Engineer: A lone tryptophan sits among the valines, leucines and tyrosines on the strands of this site. The target is an antibiotic biosynthesis monooxygenase from an unclassified Amycolatopsis, and the design is an 82-residue minibinder.

Target sequence: MSDTDVAEGPLPVGIATSTGPVALVGQARILPGKEAEFERLVRSILPKIRQEDGNVHYTVNRSHEDASTYLIYEEWENGASVVKHVQQPFMAEYFGQVPGLVAPGADAPGWSSPL

Starting binder: DLEKILKYIDEKIDSLPDTEENRIRKKRLRKLKRLAKEYIENATVKKVENSYNPGEVPLLLIDKKTKRVLFYVRGGEYESIQ

Backbone model:
């Protein structure tokens, strides 16, 4: 899977070892006509994500100007929590479905201290 | 704070050549500036680190309470889907 699948891609460099709170930003560009399918998939996992130990916030946001572009904003208590998140079985199902939904051109994931 | 963010946005606008691609980018930066002023108490501007497109300056406007993305330089205004 290429680096262009930032909604599913590898964690940003350095985040896994952070002992303090982290914020993660991911962009997804969805193939035209696949937006409803992507949103259903995301809605199916959001409650599970929000119940994970260490999850502080998780929002999925759709662009008004580009209906196929989404931003995911996440806050986690530490890097270890993010690593556990991407290893969840329900996230494996999500990661398996997303490549069929995405188009190239998304920004790579970024991270920082929380807002 | 807001004053530093607004100055940064202005400097970024001034640094961009007048091309068609940059016309859209400048338009969005100006809108981000207006929204940042409007939302001063409830939102913050965030720079995305380690962007895939290193020649870009991806700036976000995020609601402080809900952490929903309100605006991104690439894509304009956003709404939460939850």
């Amino acid at each position: 899977m290429s680096d262009t699948d930032v909604a599913e891609g590898p964690l940003p460099v350095g985040i896994a070892t952070s002992t303090g709170p982290v914020a993660l930003v991911g962009q997804a560009r969805i193939l035209p006509g696949k937006e409803a399918e992507f949103e259903r998939l995301v809605r199916s996992i959001l409650p599970k994500i929000r119940q994970e130990d260490g999850n502080v916030h998780y929002t999925v946001n759709r662009s008004h100007e580009d209906a196929s572009t989404y931003l995911i904003y996440e806050e986690w208590e530490n890097g270890a929590s993010v690593v556990k998140h991407v290893q969840q079985p329900f996230m494996a199902e999500y990661f398996g479905q997303v490549p069929g939904l995405v188009a190239p051109g998304a920004d790579a994931p970024g991270w920082s201290s929380p807002l | 704070d807001l004053e530093k963010i607004l100055k940064y946005i202005d400097e970024k606008i001034d640094s961009l050549p007048d091309t068609e691609e940059n016309r859209i980018r400048k338009k969005r930066l100006r809108k981000l500036k207006r929204l940042a002023k409007e939302y001063i108490e409830n939102a913050t501007v965030k720079k995305v680190e380690n962007s895939y497109n290193p020649g870009e300056v991806p700036l976000l406007l995020i609601d402080k309470k809900t952490k929903r993305v309100l605006f991104y330089v690439r894509g304009g205004e956003y709404e939460s889907i939850q």

How do they meet?

Analyst: Every structure and every change in binding here is a computed prediction rather than a measurement. The binder's fourth strand and tail pair with the target backbone at V60, R62 and H64, laying binder Y78 across target N61, R62, S63, Y70 and L71. Binder V48 and L60 rest on target V25, and binder I62 on target Y73. Salt bridges join binder R28, K67 and R74 to target E65, E75 and D107, respectively.

Engineer: Each trial starts from the best design so far, the parent sequence. What does Y52N, in a binder loop, do?

Analyst: Predicted affinity decreases, so Y52 stays. The tyrosine has no lasting contact with the target, yet with asparagine the binder cannot be placed reliably. The contacts do not explain this.

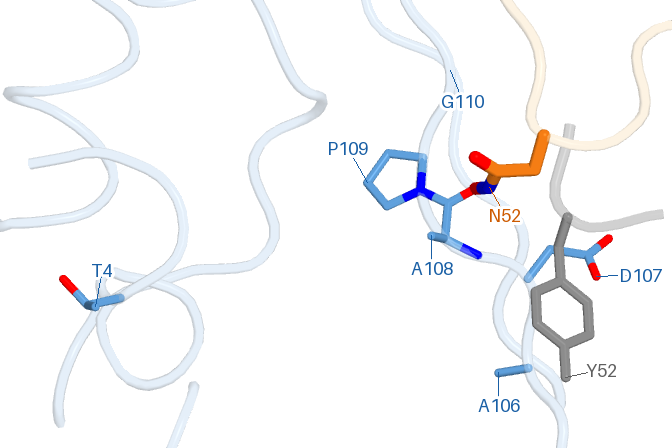
Y52N is shown near target D107, A108 and P109, with the old side chain gray, the new one orange and target residues blue. Dashes in these pictures mark polar contacts in a single prediction; the discussion ignores those that don't recur across predictions.

Engineer: What about V48P, in the first strand?

Analyst: It is a poorer predicted binder and is dropped. Valine leans on target V25, whereas the proline variant has no dependable pose. Proline lacks a backbone NH and restricts the chain, so it may distort this part of the strand.

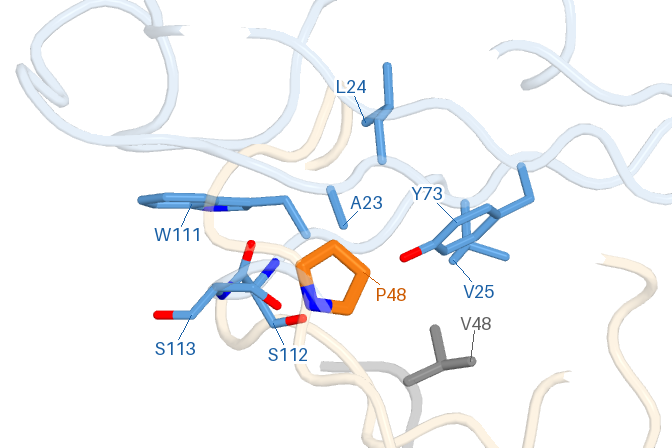
V48P is laid onto the earlier design's pose, beside target V25, Y73 and W111.

Engineer: How does Y72D fare in the third strand?

Analyst: Predicted affinity increases, and D72 enters the parent sequence. Aspartate touches target L71, as tyrosine does, and binder K46 gains a contact with target Y73. A shorter side chain may let the surfaces settle together differently.

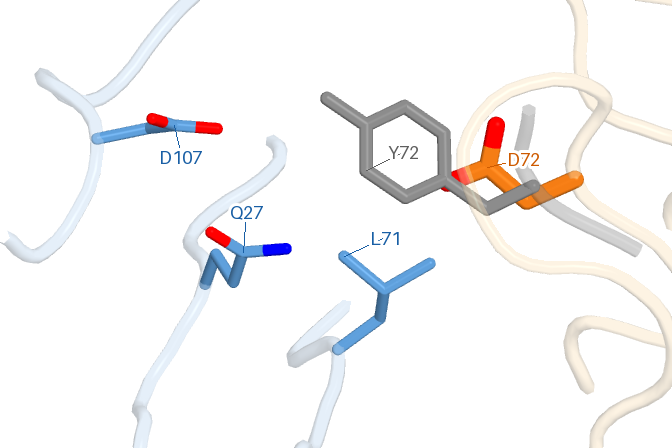
Y72D is shown with target Q27, L71 and D107.

Engineer: And P58F, in the second strand?

Analyst: Predicted binding is much stronger, and F58 is carried forward. Proline makes no steady contact, while phenylalanine reaches target V25. Binder S51 and L60 also gain contacts with target P12 and Y73, and binder G75 makes a backbone hydrogen bond to target S63, although binder E77 stops packing against target H64. Covering a hydrophobic patch and relieving the strand of a proline could both contribute.

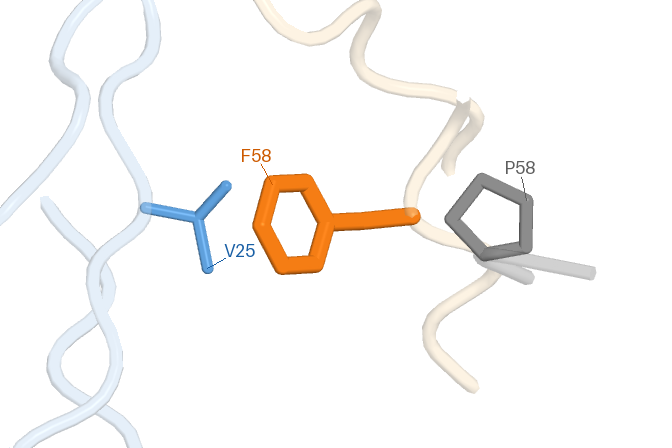
P58F is shown with target V25.

Engineer: What happens with V48M and E49P together in the first strand?

Analyst: The pair scores above the parent sequence, and both are kept. Where valine meets only target V25, the longer, flexible methionine spreads over A23, L24, V25, Y73 and W111. Proline also lies against target W111, replacing a glutamate with no stable partner, while binder S51 leaves target P12. Wider hydrophobic coverage is a likely reason, but this trial cannot divide the credit.

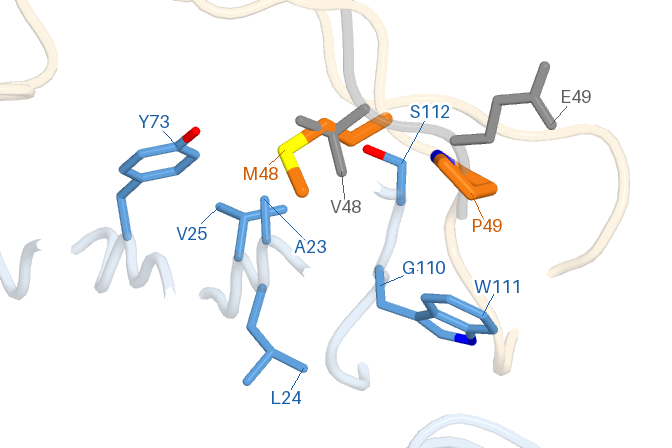
V48M and E49P are shown with target A23, L24, V25, Y73 and W111.

Engineer: Does L70I, in the third strand, matter?

Analyst: Predicted affinity is essentially unchanged, and L70 remains. Neither side chain engages the target consistently, so moving the branch point probably leaves the interface alone.

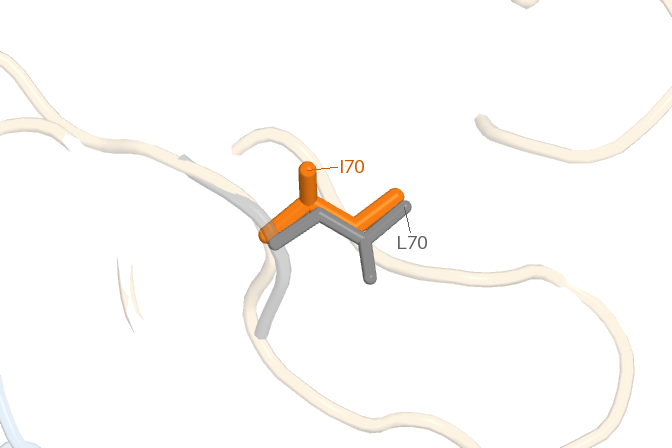
L70I is shown with no target residue close enough to draw.

Engineer: What comes of E77S with Y78E, in the fourth strand?

Analyst: Predicted binding is far weaker, and neither is adopted. In the parent sequence, E77 pairs its backbone with target H64, and Y78 covers target N61, R62, S63 and L71. The variant has no reliable placement. Trading a broad ring for a charged chain may undermine this strand's packing, though either substitution could contribute.

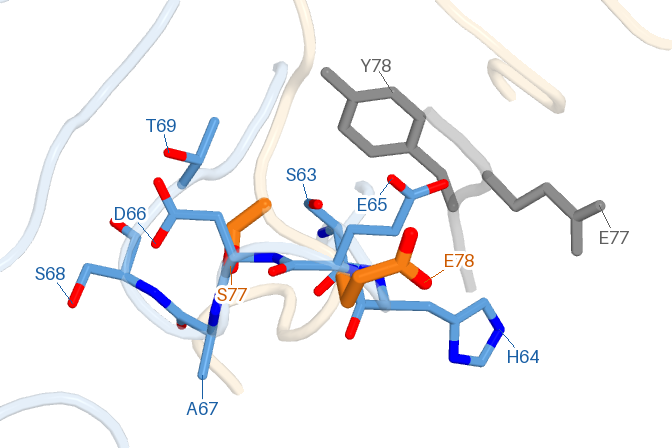
E77S and Y78E are laid onto the earlier design's pose, near target S63, H64, E65 and T69.

Engineer: And M48N in the first strand, combined with E77Y in the fourth?

Analyst: This scores far below the parent sequence and is set aside. The short, polar asparagine retains only target V25 from the patch that methionine covers. Y77 loses the backbone pairing with target H64, and binder Q82 loses a backbone hydrogen bond to target R43. Separate parts of the interface suffer, so neither substitution can take all the blame.

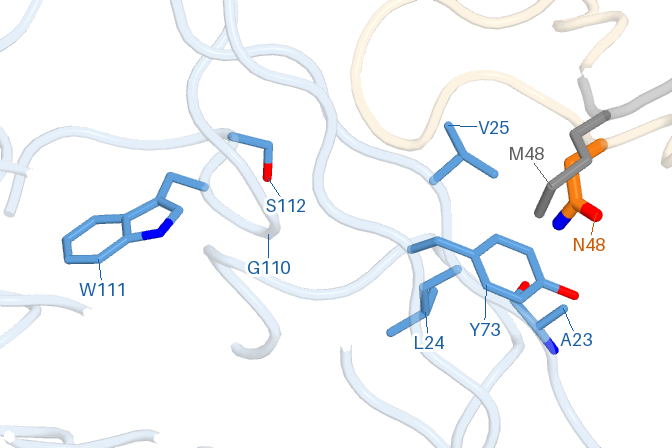
M48N is shown with target A23, L24, V25, Y73 and W111.

Engineer: What does P49A do in the first strand?

Analyst: It scores about level with the parent sequence, which keeps P49. Alanine gives up proline's contact with target W111 but forms a backbone hydrogen bond with target S112, and binder S51 returns to target P12. The gains and the loss may roughly cancel.

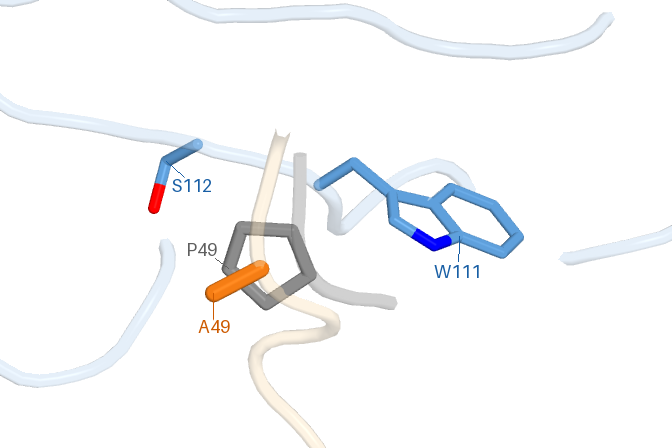
P49A is shown with target W111 and S112.

Engineer: How about S80E, in the fourth strand?

Analyst: It is predicted to diminish binding, so S80 stays. Serine only grazes target T59, V60 and N61, whereas glutamate presses on T59 and forms a salt bridge with target R50. However, binder K67 and V69 lose their backbone hydrogen bonds to target T59 and N61. K67 also leaves target Y73, while V69 gains packing on target L71 and Y73. The new salt bridge seems not to repay the disturbance around it.

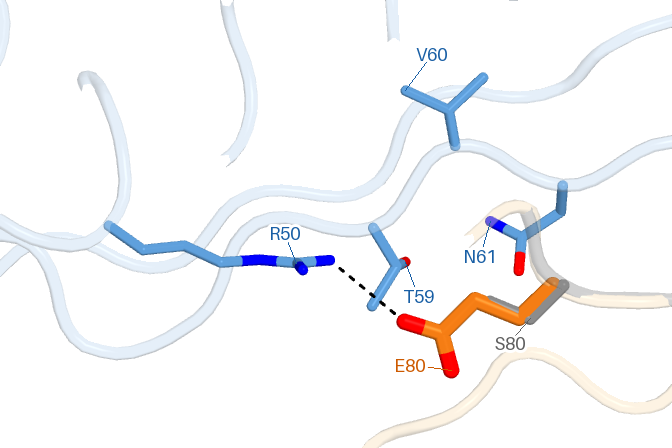
S80E is shown with target R50, T59, V60 and N61.

Engineer: In the same strand, what is the effect of Y78V?

Analyst: Predicted affinity decreases sharply, and tyrosine is retained. Valine still meets target N61, R62 and S63 but falls short of L71. Binder F58, L60 and V69 now touch that leucine, while L60 loses target V25 and binder K67 loses its hold on target T59 and Y73. This suggests that the ring fills a space that keeps the wider interface aligned.

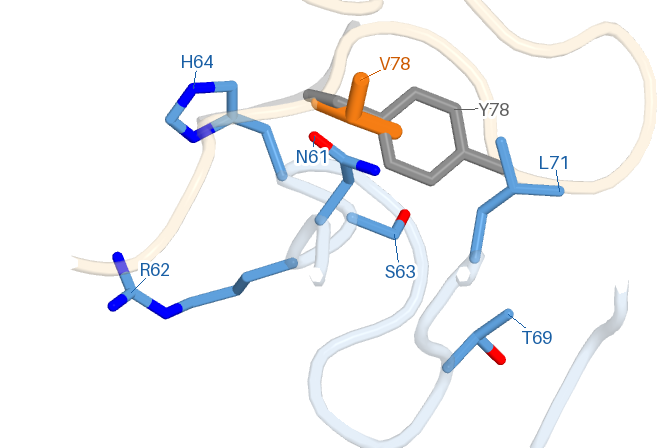
Y78V is shown with target N61, R62, S63 and L71.

Engineer: What about Y78F together with K47L, in the first strand?

Analyst: That variant is a much poorer predicted binder and is not kept. Phenylalanine preserves tyrosine's packing partners, and leucine merely brushes target S112 and L115, where lysine has no regular contact. Binder E77 and S80 gain contacts with target H64 and N61, but binder R74 loses its salt bridge to target D107. The missing hydroxyl may matter, though its effect cannot be separated from that of K47L.

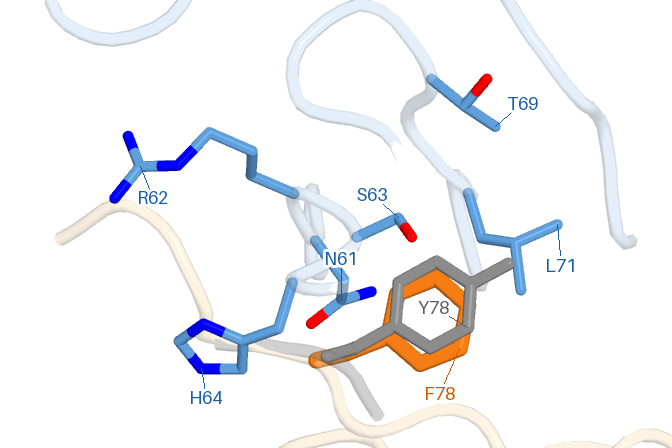
Y78F is shown with target N61, R62, S63, T69 and L71.

Engineer: D72Y restores the starting residue in the third strand. How does it compare?

Analyst: It scores far below the parent sequence, so D72 stands. Tyrosine keeps the contact with target L71 and adds a hydrogen bond to target D66. Elsewhere, binder S51 picks up target L24 and V25, and binder K46 switches from packing to hydrogen bonding with target Y73. Binder M48 loses target W111, and binder G75 its bond to target S63. The bulky ring may shift the binder into a less favorable seat.

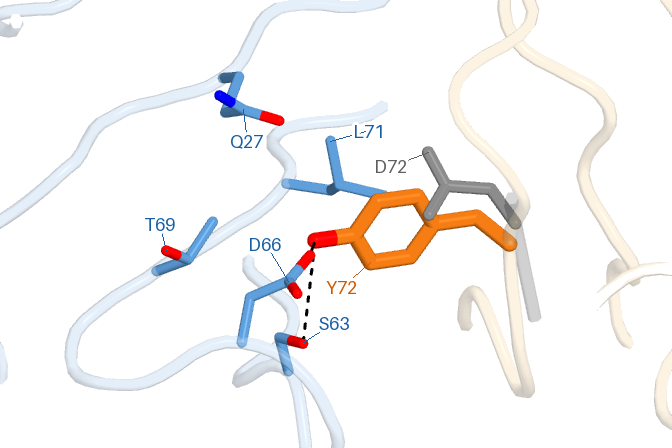
D72Y is shown with target Q27, S63, D66 and L71.

Engineer: And D72Q at the same position?

Analyst: Predicted binding is again much weaker, and aspartate stays. Glutamine also touches target L71, and binder Y52 gains target P12, but binder K46 loses target Y73 and binder M48 loses target L24 and W111. Every residue tried here reaches L71, so that contact cannot explain the preference. Aspartate's shortness, its charge or both may help position the binder.

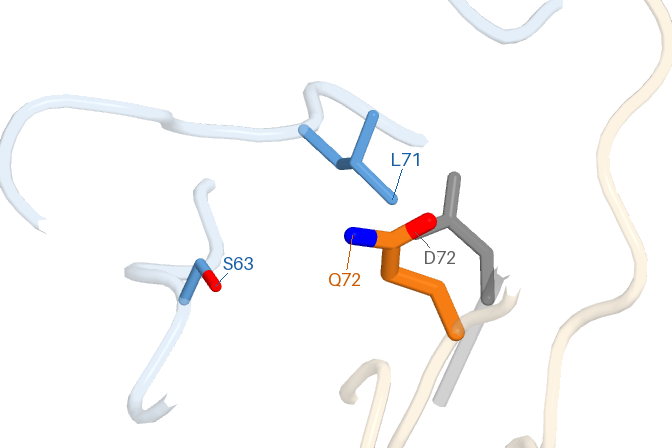
D72Q is shown with target S63 and L71.

Engineer: What follows from Y78D with S80L, both in the fourth strand?

Analyst: They are predicted to diminish binding greatly and are discarded. No trustworthy pose emerges to compare with tyrosine's broad packing and serine's light touch. Aspartate is probably a poor substitute for a ring against target L71, and leucine may crowd target T59, but the effects are not isolated.

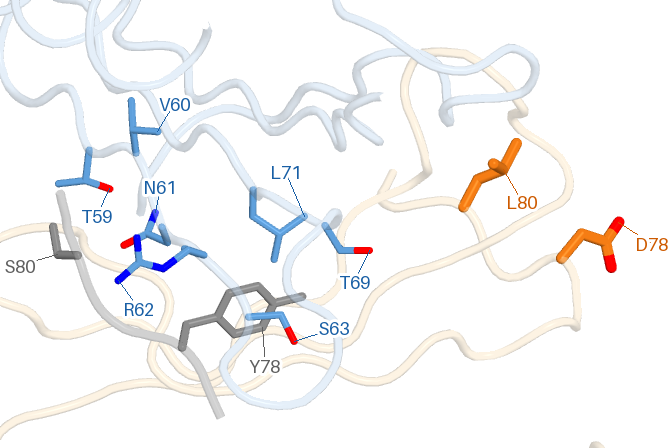
Y78D and S80L are laid onto the earlier design's pose, near target T59, N61, S63 and L71.

Engineer: M48V puts valine back in the first strand while leaving P49. What happens?

Analyst: Predicted affinity decreases, so M48 is retained. Valine holds target V25 but gives up A23, L24, Y73 and W111. New contacts from binder S51 to target P12 and binder V69 to target Y73 apparently do not compensate. This isolates a contribution from methionine, probably through its reach.

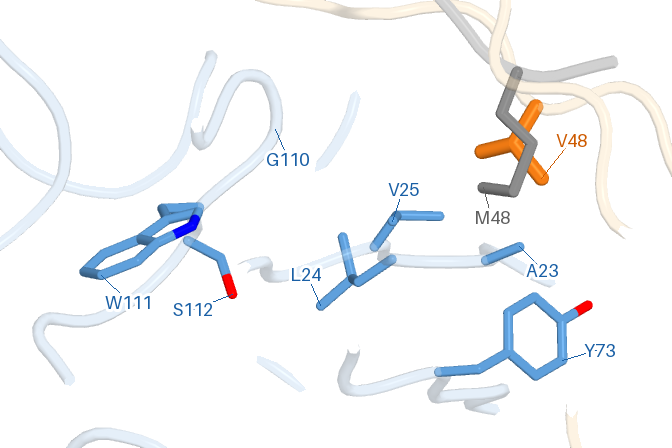
M48V is shown with target A23, L24, V25, Y73 and W111.

Engineer: How do R28E, in the second helix, and K67N, in a loop, fare together?

Analyst: They make a far poorer predicted binder, and the parent sequence stands. R28 normally pairs with target E65, while K67 pairs with target E75, lies against H57 and Y73, and bonds to T59 through the backbone. The variant cannot be positioned with confidence. Removing positive charges that face target acids is a plausible cause, although each substitution's share is unknown.

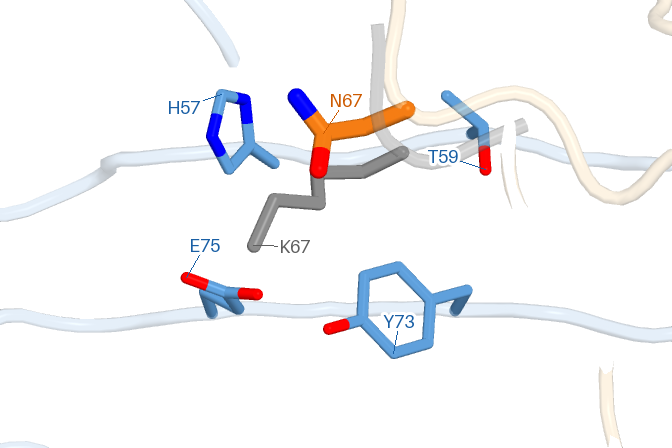
K67N is shown with target H57, T59, Y73 and E75.

Engineer: What does Y78H do in the fourth strand?

Analyst: Predicted binding is weaker, and Y78 stays. Histidine touches target N61, R62, S63 and L71 just as tyrosine does, so the contacts alone do not explain the drop. Its smaller ring may fill the space less fully, while still costing less than valine.

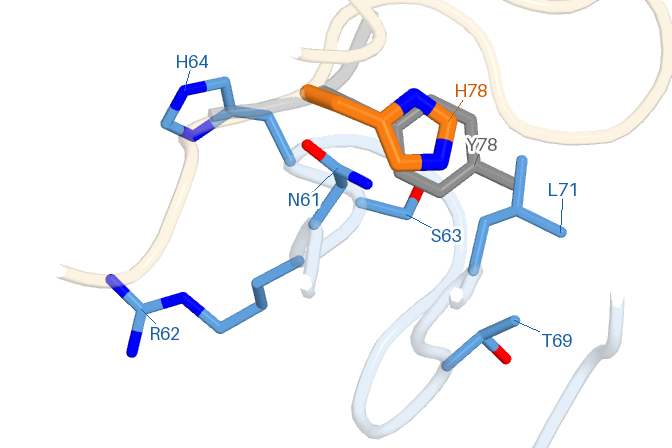
Y78H is shown with target N61, R62, S63 and L71.

Engineer: And F58I, in the second strand?

Analyst: Predicted affinity holds about steady, and F58 remains. Isoleucine covers target V25 too, and binder V69 gains a contact with target Y73. A sizeable hydrophobic side chain seems sufficient here, with or without a ring.

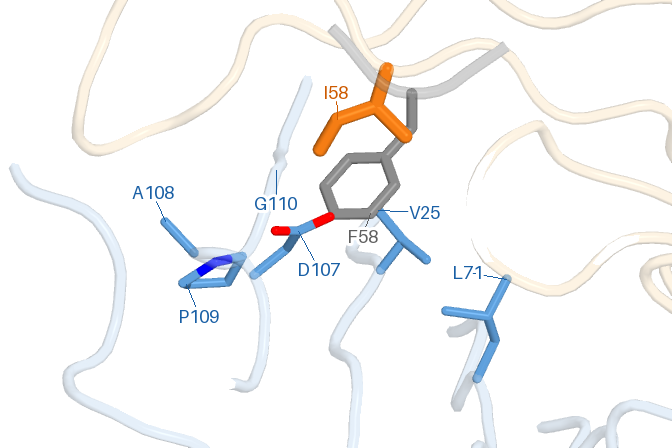
F58I is shown with target V25, L71 and P109.

Engineer: Which design is best overall?

Analyst: The one carrying V48M, E49P, P58F and Y72D. It scores far above the starting binder, and its interface is predicted with confidence.

Final binder: DLEKILKYIDEKIDSLPDTEENRIRKKRLRKLKRLAKEYIENATVKKMPNSYNPGEVFLLLIDKKTKRVLFDVRGGEYESIQ

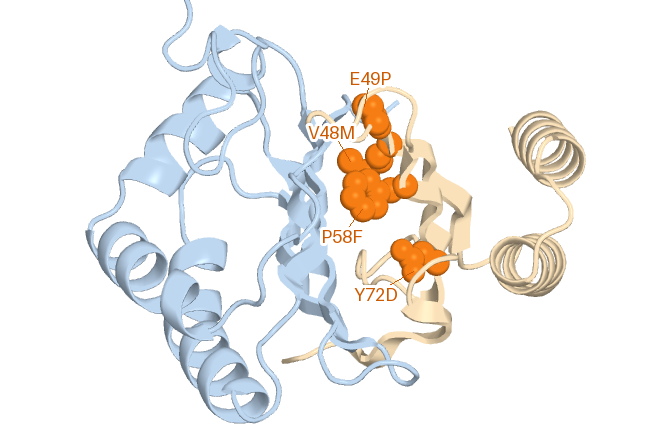
The whole final complex is shown with the target pale blue, the binder pale orange and side chains that differ from the start as orange spheres.

Engineer: What does this target want from a binder?

Analyst: The predictions favor a strand and tail that pair with the target backbone at V60, R62 and H64, with binder I81 tucked against target E39, R43, V60 and Y70. Binder position 78 does best with a tyrosine reaching target L71. Histidine costs less there than valine, and phenylalanine is untested alone.

They also favor hydrophobic cover over target V25, Y73 and W111. That means a long, flexible methionine at binder position 48 and phenylalanine or isoleucine at 58, supported by L60 and I62. Position 49 accepts proline or alanine, and 70 accepts leucine or isoleucine. Position 72 strongly prefers aspartate to tyrosine or glutamine. Positive side chains at binder 28, 67 and 74 complement target E65, E75 and D107, though none is tested individually.

The predictions argue against proline at binder 48 or 58, short side chains at 48 or 78, glutamate at 80 and, for unclear reasons, asparagine at 52. An added salt bridge or hydrogen bond can come with weaker predicted binding, so each new contact needs weighing against what the rest of the interface loses.